User: How can an antibody hold a site where charged side chains, most of them acidic, lie right beside hydrophobic ones? The target is a Mu-like prophage FluMu N-terminal domain-containing protein from Rhizobium, and the binder is an Fv.

Target: MAKAPTSSTEKTRRVPKIVVSAPGGPRRRAGYGFGPAETSFTEEQLGEAGETLIEAWRADPLLKVDVRIDEESEQETGNNDSQ

Starting Fv: VH: QVQLQQSGPRLVRPSQTLSLTCAISGDSIKASFIYWSWIRQSPSRGLEWLGRTYYKSSWRNKYAVSVESRITVNPDTSRNQFTLQLNSVTPEDTALYYCARTGLIMYPSSESEYWGQGTLVTVSS VL: QSALTQPASVSGSPGQSITISCTGTSSEFGNNRFLHWYQQHPDKAPKVLLYEANKRISGVSSRFSGSKSGNTASLTISGLQAEDQADYHCQSSSLSKSTVFGGGTKLTVL

Structure prediction before any mutation:
């Protein structure tokens, strides 16, 4: 379902995150521990090993891996984020 | 709304290069966790995944083994589009070609995957 | 890459349940591969229907269900309706290897 563009005074962006949980209780996989509460990761947080981690987690039948898309306020341009 | 608009020639001669373009609106070609893919469909082979490109610090490509010696997928960030280049075509490359935006992980939104309109390419002398 | 094996056609009457199978090798059904189902109406692009064997895309009717056991996946459509007449494709996806589709199944609603 498509949303109408937000009126122009608030700047937001869509931030996809990988979310992982272990509904049956504590579970470790690929160096990470999970529980019934969701743990979220941005692509930056997953880093270079992201695809490998996601494959390992999705292959584990005791883990639930999903995507959540958050809407976050954009920071002003000109931030020194490259440093 | 994400939309994928395909363009390119519909007739290509054997031994030449097939080139198709997929223009993206409503999303950035550098979007996180998104593959930009080419798939083709023919009566004899059904759906065939050909390859995809993906941006993560740099462009990363993966191709189907059946075409990997002949295929290139080229992203163009300035035009927000990506192209398929398939070299040395034969009549067996005649197919309906689709581009697609596919999630690295699928999720329960109808917006997790989008396909272009399809381009029927005939390879014939 | 070989195509996953699907029956070429399946038929059923309105109200019945039907099942479409998808079979591959152990490498095509391995732990790092994920099985998806696509529906394709005539002259339209395929659309994902179920992902990861049994999860429905939002808006997909609960009449569609899926299962996977060993090297075989199944798509079941209960309460068959005329609009279910379409082609159905299974796909084994991978982040590290090539993605592969089945040969496709034409479903006819009698």
């Amino acid at each position: 379902m498509a949303k109408a563009p937000t009126s122009s005074t608030e700047k937001t962006r869509r931030v996809p995150k990988i979310v992982v949980s272990a509904p049956g209780g504590p579970r470790r996989r690929a160096g990470y521990g999970f529980g019934p509460a969701e743990t979220s990761f941005t692509e930056e947080q997953l880093g270079e090993a992201g695809e490998t981690l996601i494959e390992a987690w999705r292959a584990d039948p005791l883990l639930k891996v999903d995507v959540r898309i958050d809407e976050e306020s954009e920071q002003e341009t000109g931030n020194n984020d490259s440093q | 709304q994400v939309q994928l608009q395909q363009s390119g020639p519909r007739l290509v001669r054997p031994s030449q290069t097939l080139s198709l373009t997929c223009a993206i609106s409503g999303d950035s070609i550098k979007a996180s966790f998104i593959y930009w893919s080419w798939i083709r469909q023919s009566p004899s082979r059904g759906l065939e995944w050909l390859g995809r490109t993906y941006y993560k610090s740099s462009w990363r490509n993966k191709y189907a083994v059946s075409v990997e010696s002949r295929i290139t997928v080229n992203p163009d960030t300035s035009r927000n589009q990506f192209t398929l280049q398939l070299n040395s075509v034969t009549p067996e490359d005649t197919a309906l070609y689709y581009c697609a935006r596919t999630g690295l992980i699928m999720y329960p939104s109808s917006e997790s995957e989008y396909w272009g309109q399809g381009t029927l390419v005939t390879v014939s002398s | 890459q070989s195509a996953l094996t699907q029956p070429a056609s399946v038929s059923g009457s309105p109200g019945q349940s039907i099942t479409i199978s998808c079979t591959g090798t152990s490498s095509e059904f391995g732990n790092n591969r994920f099985l998806h189902w696509y529906q394709q109406h005539p002259d339209k692009a395929p659309k994902v229907l179920l992902y990861e064997a049994n999860k429905r895309i939002s808006g997909v009717s609960s009449r569609f269900s899926g299962s996977k056991s060993g090297n075989t996946a199944s798509l079941t459509i209960s309460g068959l309706q005329a609009e279910d007449q379409a082609d159905y494709h299974c796909q084994s996806s991978s982040l590290s290897k090539s993605t592969v589709f089945g040969g496709g199944t034409k479903l006819t609603v009698l």

Expert: It has to cover nonpolar surface without leaving buried charges unpaired. All structures and binding effects here are computational predictions that only experiments could confirm. Numbering is sequential along each chain; antibody residues are marked heavy or light, and all others are the target's.

User: Light N31 in CDR-L1 has no stable partner, and light F34 rests against target R58. What do light N31S and F34S do?

Expert: The mutant is level with the start by the score, so the start remains the working design. Light S31 meets A59, and light S34 hydrogen-bonds to R58, perhaps compensating for the lost ring.

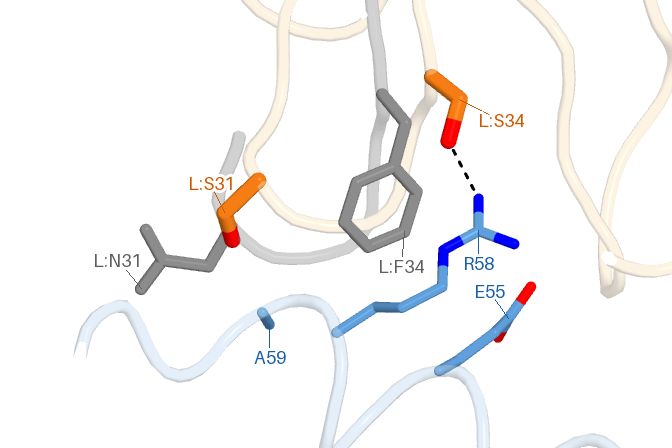
Light F34S and N31S near target E55, R58 and A59, with old side chains gray, new ones orange and target residues blue. The close-ups each come from a single predicted structure, whose polar contacts are dashed; a bond that most other predictions lack is treated as absent in the text.

User: Heavy L104 in CDR-H3 grazes E51, I54 and R58, while light S96 in CDR-L3 hydrogen-bonds to E55. What about heavy L104F with light S96T?

Expert: This pair is predicted to bind better and is carried forward. Both new side chains lie against E51. Light T96 keeps the bonds to E55, and light S94 now bonds there too. Fuller coverage of this helix may help, though neither substitution can be credited alone.

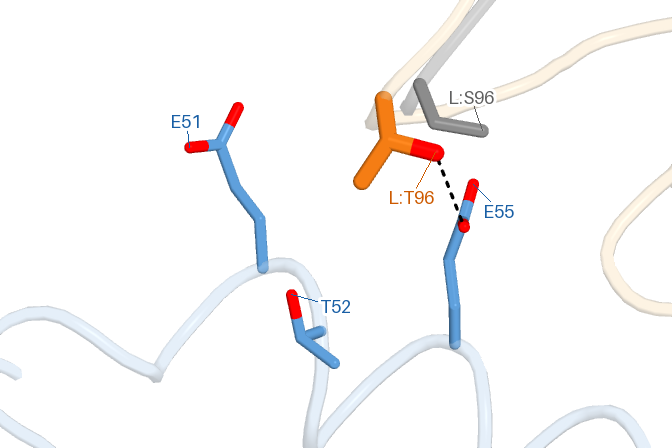
Light S96T beside target E51, T52 and E55.

User: Heavy Y35 in CDR-H1 hydrogen-bonds to E51. How does heavy Y35H fare?

Expert: It is far superior by the score and becomes the working design. Heavy H35 has no lasting target contact, and heavy R52 loses its salt bridge to E51, but heavy K56 settles against E48 and E51. A smaller ring may let its neighbors fit better, although the contacts hardly explain so large a gain.

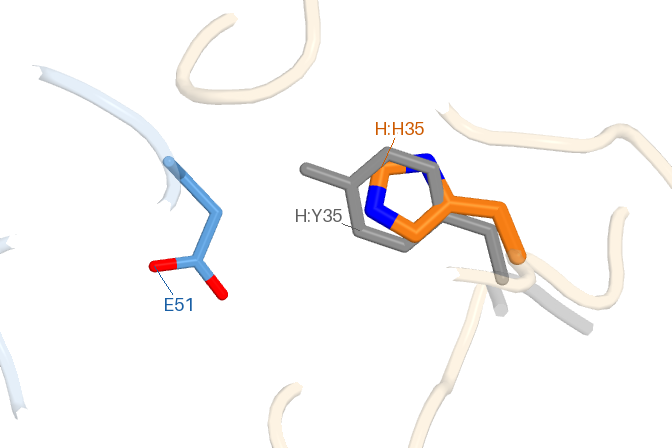
Heavy Y35H with target E51.

User: Heavy K56 in CDR-H2 pairs with E51 and bonds to the G47 and E48 backbone; light N32 touches E55. What follows from heavy K56S and light N32K?

Expert: Predicted binding is about the same, and neither is kept. Heavy S56 bonds to E43 and the G47 backbone, and light K32 still touches E55. Heavy H35 and R52 engage E51, possibly covering for the missing lysine.

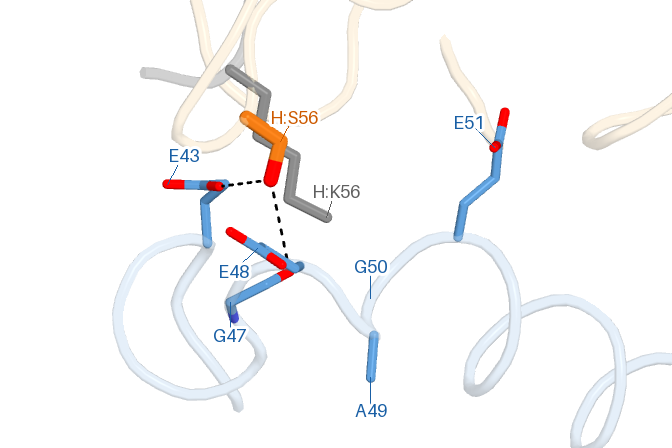
Heavy K56S near target E43 and G47 through E51.

User: Heavy I105 in CDR-H3 nestles among I18, R58, V65, D66 and V67, and light S94 bonds to E55. Suppose heavy I105V and light S94L accompany heavy K56R, at the lysine facing E51?

Expert: The mutant underperforms the working design badly in silico. Heavy R56 forms salt bridges with E43 and E51, but heavy V105 reaches only V67, and light L94 touches E55 without bonding. Those losses probably outweigh the added charge pairing.

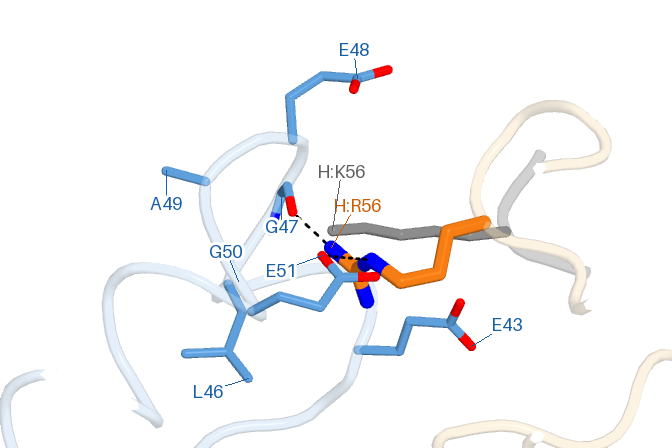
Heavy K56R near target E43 and L46 through E51.

User: Heavy R60 forms a salt bridge with E48, and heavy Y107 brushes D66. What happens with heavy R60M and Y107K?

Expert: It is roughly a tie by the score, so the working design stands. Heavy M60 lets go of E48, while heavy K107 pairs with D66 and bonds to the V67 backbone. The gain and loss may cancel.

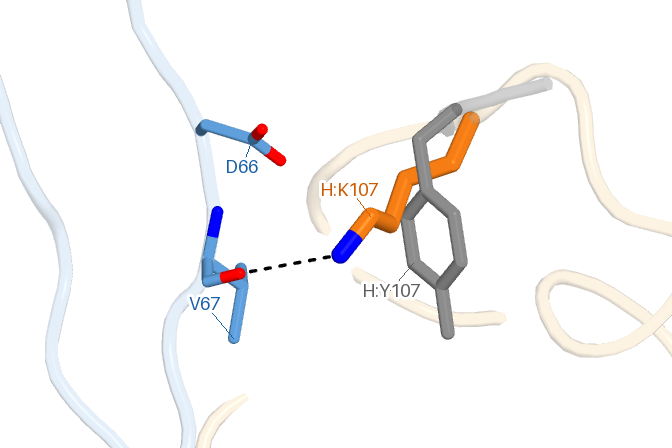
Heavy Y107K beside target D66 and V67.

User: Light N31 now skims A59. What does light N31S do alone?

Expert: Predicted binding is essentially unchanged, and the substitution is left out. Serine also just skims A59, suggesting a peripheral position.

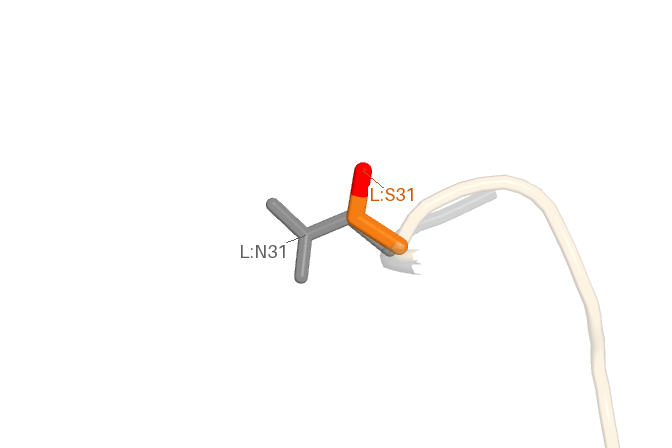
Light N31S, with no target residue near enough to draw.

User: Heavy Y54 in CDR-H2 lies against E51 and hydrogen-bonds to it; light F34 covers E55, R58 and A59. How about heavy Y54R with light F34P?

Expert: Together they are predicted to diminish binding and are dropped. Heavy R54 pairs with E43 and E51, but heavy K56 loses contacts, and light P34 retains only R58. Arginine may compete with the nearby lysine, or proline may distort CDR-L1.

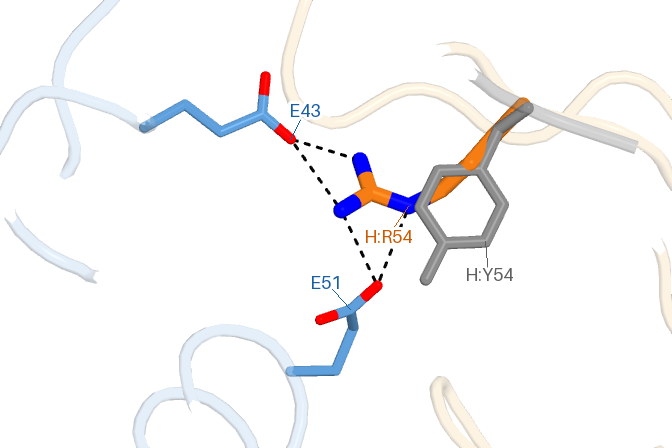
Heavy Y54R with target E43 and E51.

User: Heavy F33 in CDR-H1 sits among P16, K17, I18, E43, L46 and I54, and heavy I105 lies along the V65 to V67 strand. What of heavy F33L plus I105F?

Expert: The mutant is far inferior to the working design by the score. It cannot be placed reliably on the target, so its contacts are unknown. Shrinking one hydrophobic side chain while enlarging the other might spoil the fit.

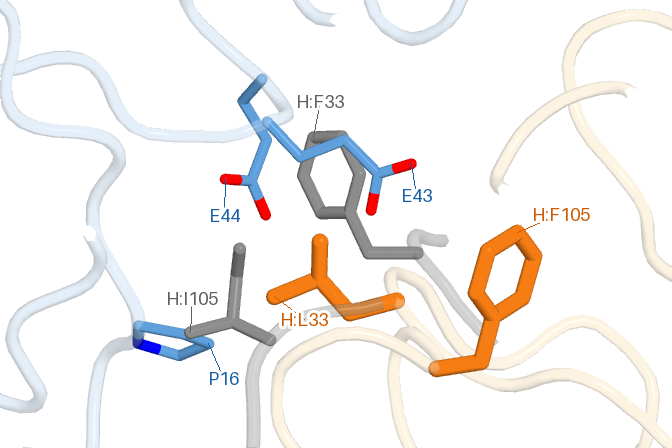
Heavy F33L and I105F near target P16, E43 and E44, with the old binder overlaid on the new pose.

User: Heavy S32 bonds to E43, light S94 bonds to E55, and light F34 covers E55, R58 and A59. And if the substitutions are heavy S32R, light F34E and light S94H?

Expert: They are predicted to bind far worse, and none is kept. The modelled arrangement is again too uncertain to interpret. Crowding where the serines were, or repulsion between light E34 and target E55, is only a guess.

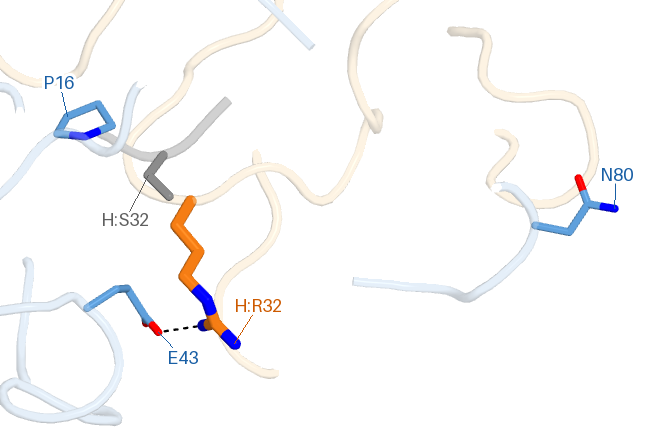
Heavy S32R with target P16, E43 and N80.

User: Heavy K30 has no regular partner, while heavy F104 touches E51 and bonds through its backbone to R58. What do heavy K30V and F104E give?

Expert: They are predicted to diminish binding sharply, so the working design stays. The antibody shifts, and heavy E104 keeps the backbone bond but lies near E43. Repulsion between these carboxylates is a plausible cause, though heavy K30V may contribute.

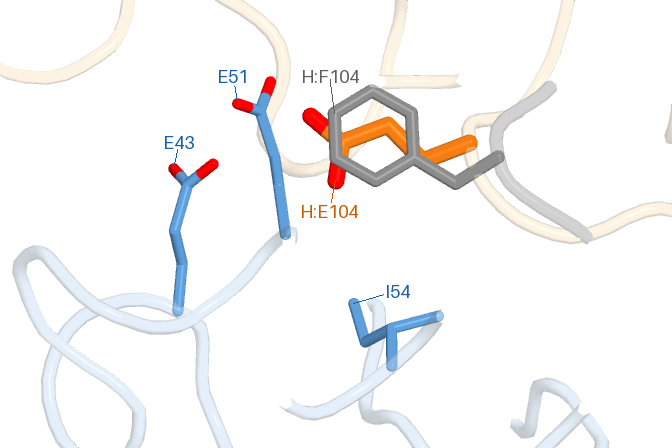
Heavy F104E near target E43, E51 and I54.

User: Light T96 touches E51 and bonds to E55 through both side chain and backbone. How does light T96H compare?

Expert: It is far inferior by the score and is discarded. Histidine still touches E51 and bonds to E55, but the backbone bond goes, as does the salt bridge from heavy K56 to E51. Heavy R101 also approaches the like-charged R14. The bulky ring seems to disturb the wider interface.

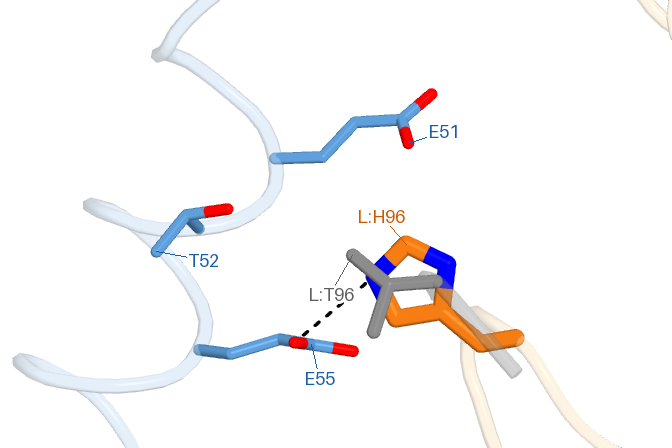
Light T96H beside target E51, T52 and E55.

User: Heavy Y107 grazes D66, light N31 grazes A59, and light F34 rests on E55, R58 and A59. What about heavy Y107T with light N31D and F34S?

Expert: This mutant outperforms the working design in silico and replaces it. Light S34 hydrogen-bonds to R58, heavy T107 brushes D66 and V67, and light D31 has no persistent contact. Light E52 loses its salt bridge to R58, and light T96 its backbone bond to E55. These contacts do not readily explain the gain, and light F34S also appears in an earlier neutral pair, so credit belongs to the combination.

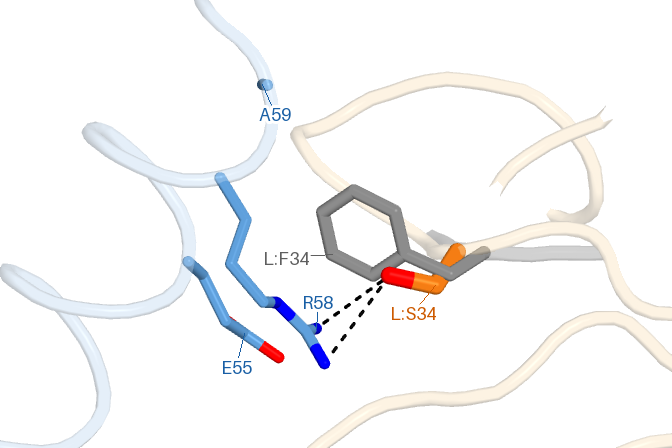
Light F34S with target E55, R58 and A59.

User: Heavy F33 still occupies the patch around I18, L46 and I54. What does heavy F33Y do?

Expert: It is predicted to bind worse, so phenylalanine stays. Tyrosine bonds to the E43 backbone but loses K17 and L46. Accommodating its hydroxyl probably moves the ring from its snug position.

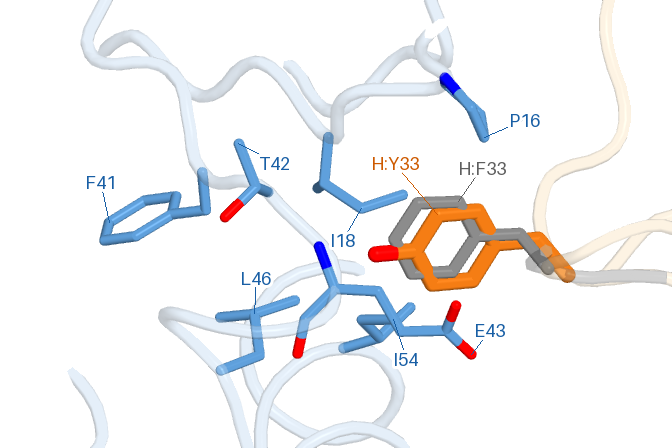
Heavy F33Y among target P16, I18, E43, L46 and I54.

User: And heavy F33L in that patch, together with heavy Y54D at the tyrosine that bonds to E51?

Expert: The pair underperforms in silico and is not adopted. Heavy L33 gains a backbone bond to E43 but misses K17, L46 and I54. Heavy D54 sits near E51, and heavy R60 switches from E48 to E51. Reduced packing and charge repulsion could both contribute.

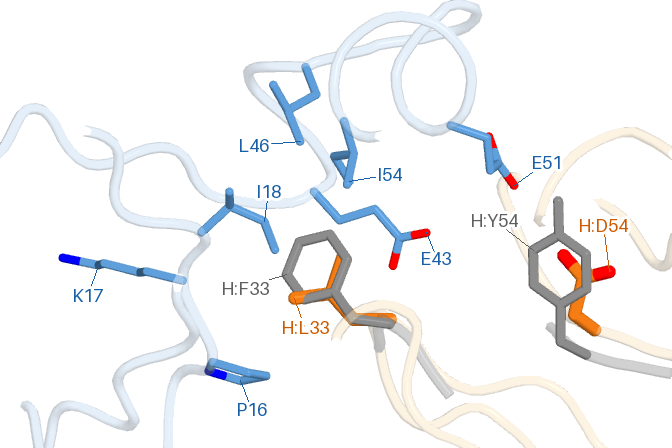
Heavy F33L and Y54D near target P16, I18, E43, L46, E51 and I54.

User: Heavy Y55 skims E43, heavy I105 contacts I54, R58 and V65 through V67, and light L95 spans E51, I54, E55 and R58. How do heavy Y55W, heavy I105P and light L95V fare?

Expert: They are far inferior by the score, leaving the working design unchanged. Heavy W55 remains marginal, heavy P105 disengages, and light V95 keeps only E51. Lost hydrophobic packing against the helix and strand is the likely reason.

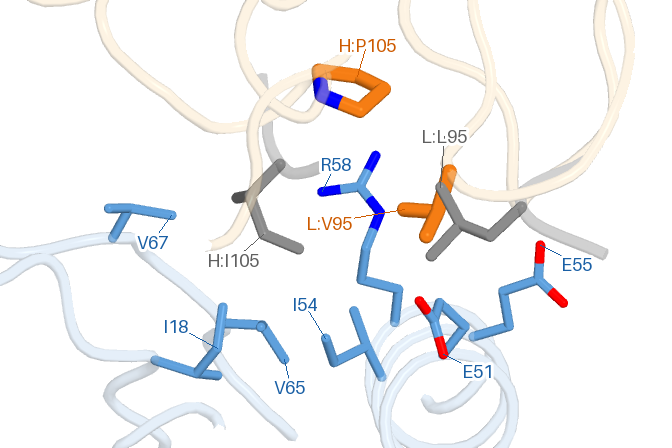
Light L95V and heavy I105P near target I18, E51, I54, E55, R58, V65 and V67.

User: Which design ranks highest overall?

Expert: The one carrying heavy Y35H, L104F and Y107T with light N31D, F34S and S96T. It is predicted to bind far better than the start, and its interface is modelled with confidence.

Final Fv: VH: QVQLQQSGPRLVRPSQTLSLTCAISGDSIKASFIHWSWIRQSPSRGLEWLGRTYYKSSWRNKYAVSVESRITVNPDTSRNQFTLQLNSVTPEDTALYYCARTGFIMTPSSESEYWGQGTLVTVSS VL: QSALTQPASVSGSPGQSITISCTGTSSEFGDNRSLHWYQQHPDKAPKVLLYEANKRISGVSSRFSGSKSGNTASLTISGLQAEDQADYHCQSSSLTKSTVFGGGTKLTVL

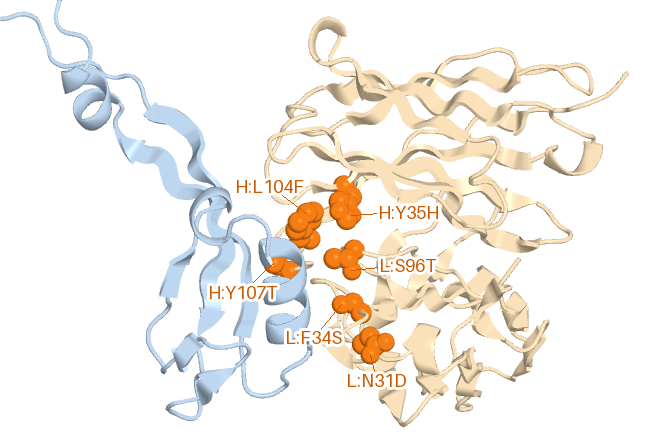
The whole final complex, with the target pale blue, the binder pale orange and side chains that differ from the start as orange spheres.

User: So what does this target want from a binder?

Expert: The predictions favor closely fitted hydrophobic side chains: heavy F33 against I18, L46 and I54, heavy I105 between the helix and the V65 to V67 strand, and light L95 and heavy F104 along the helix. Around them, they favor hydrogen-bond donors and positive charges facing the glutamates: heavy S32 at E43, heavy Y54 and K56 at E51, heavy R60 at E48 and light S94 at E55. Individual salt bridges appear replaceable when others form.

Single substitutions give the clearest preferences: heavy H35 and heavy F33 over tyrosine, and compact light T96 over histidine. Less directly, the combined mutants argue against placing acids near E43 or E51, shortening heavy I105 or light L95, enlarging light S94, and putting proline at contact positions.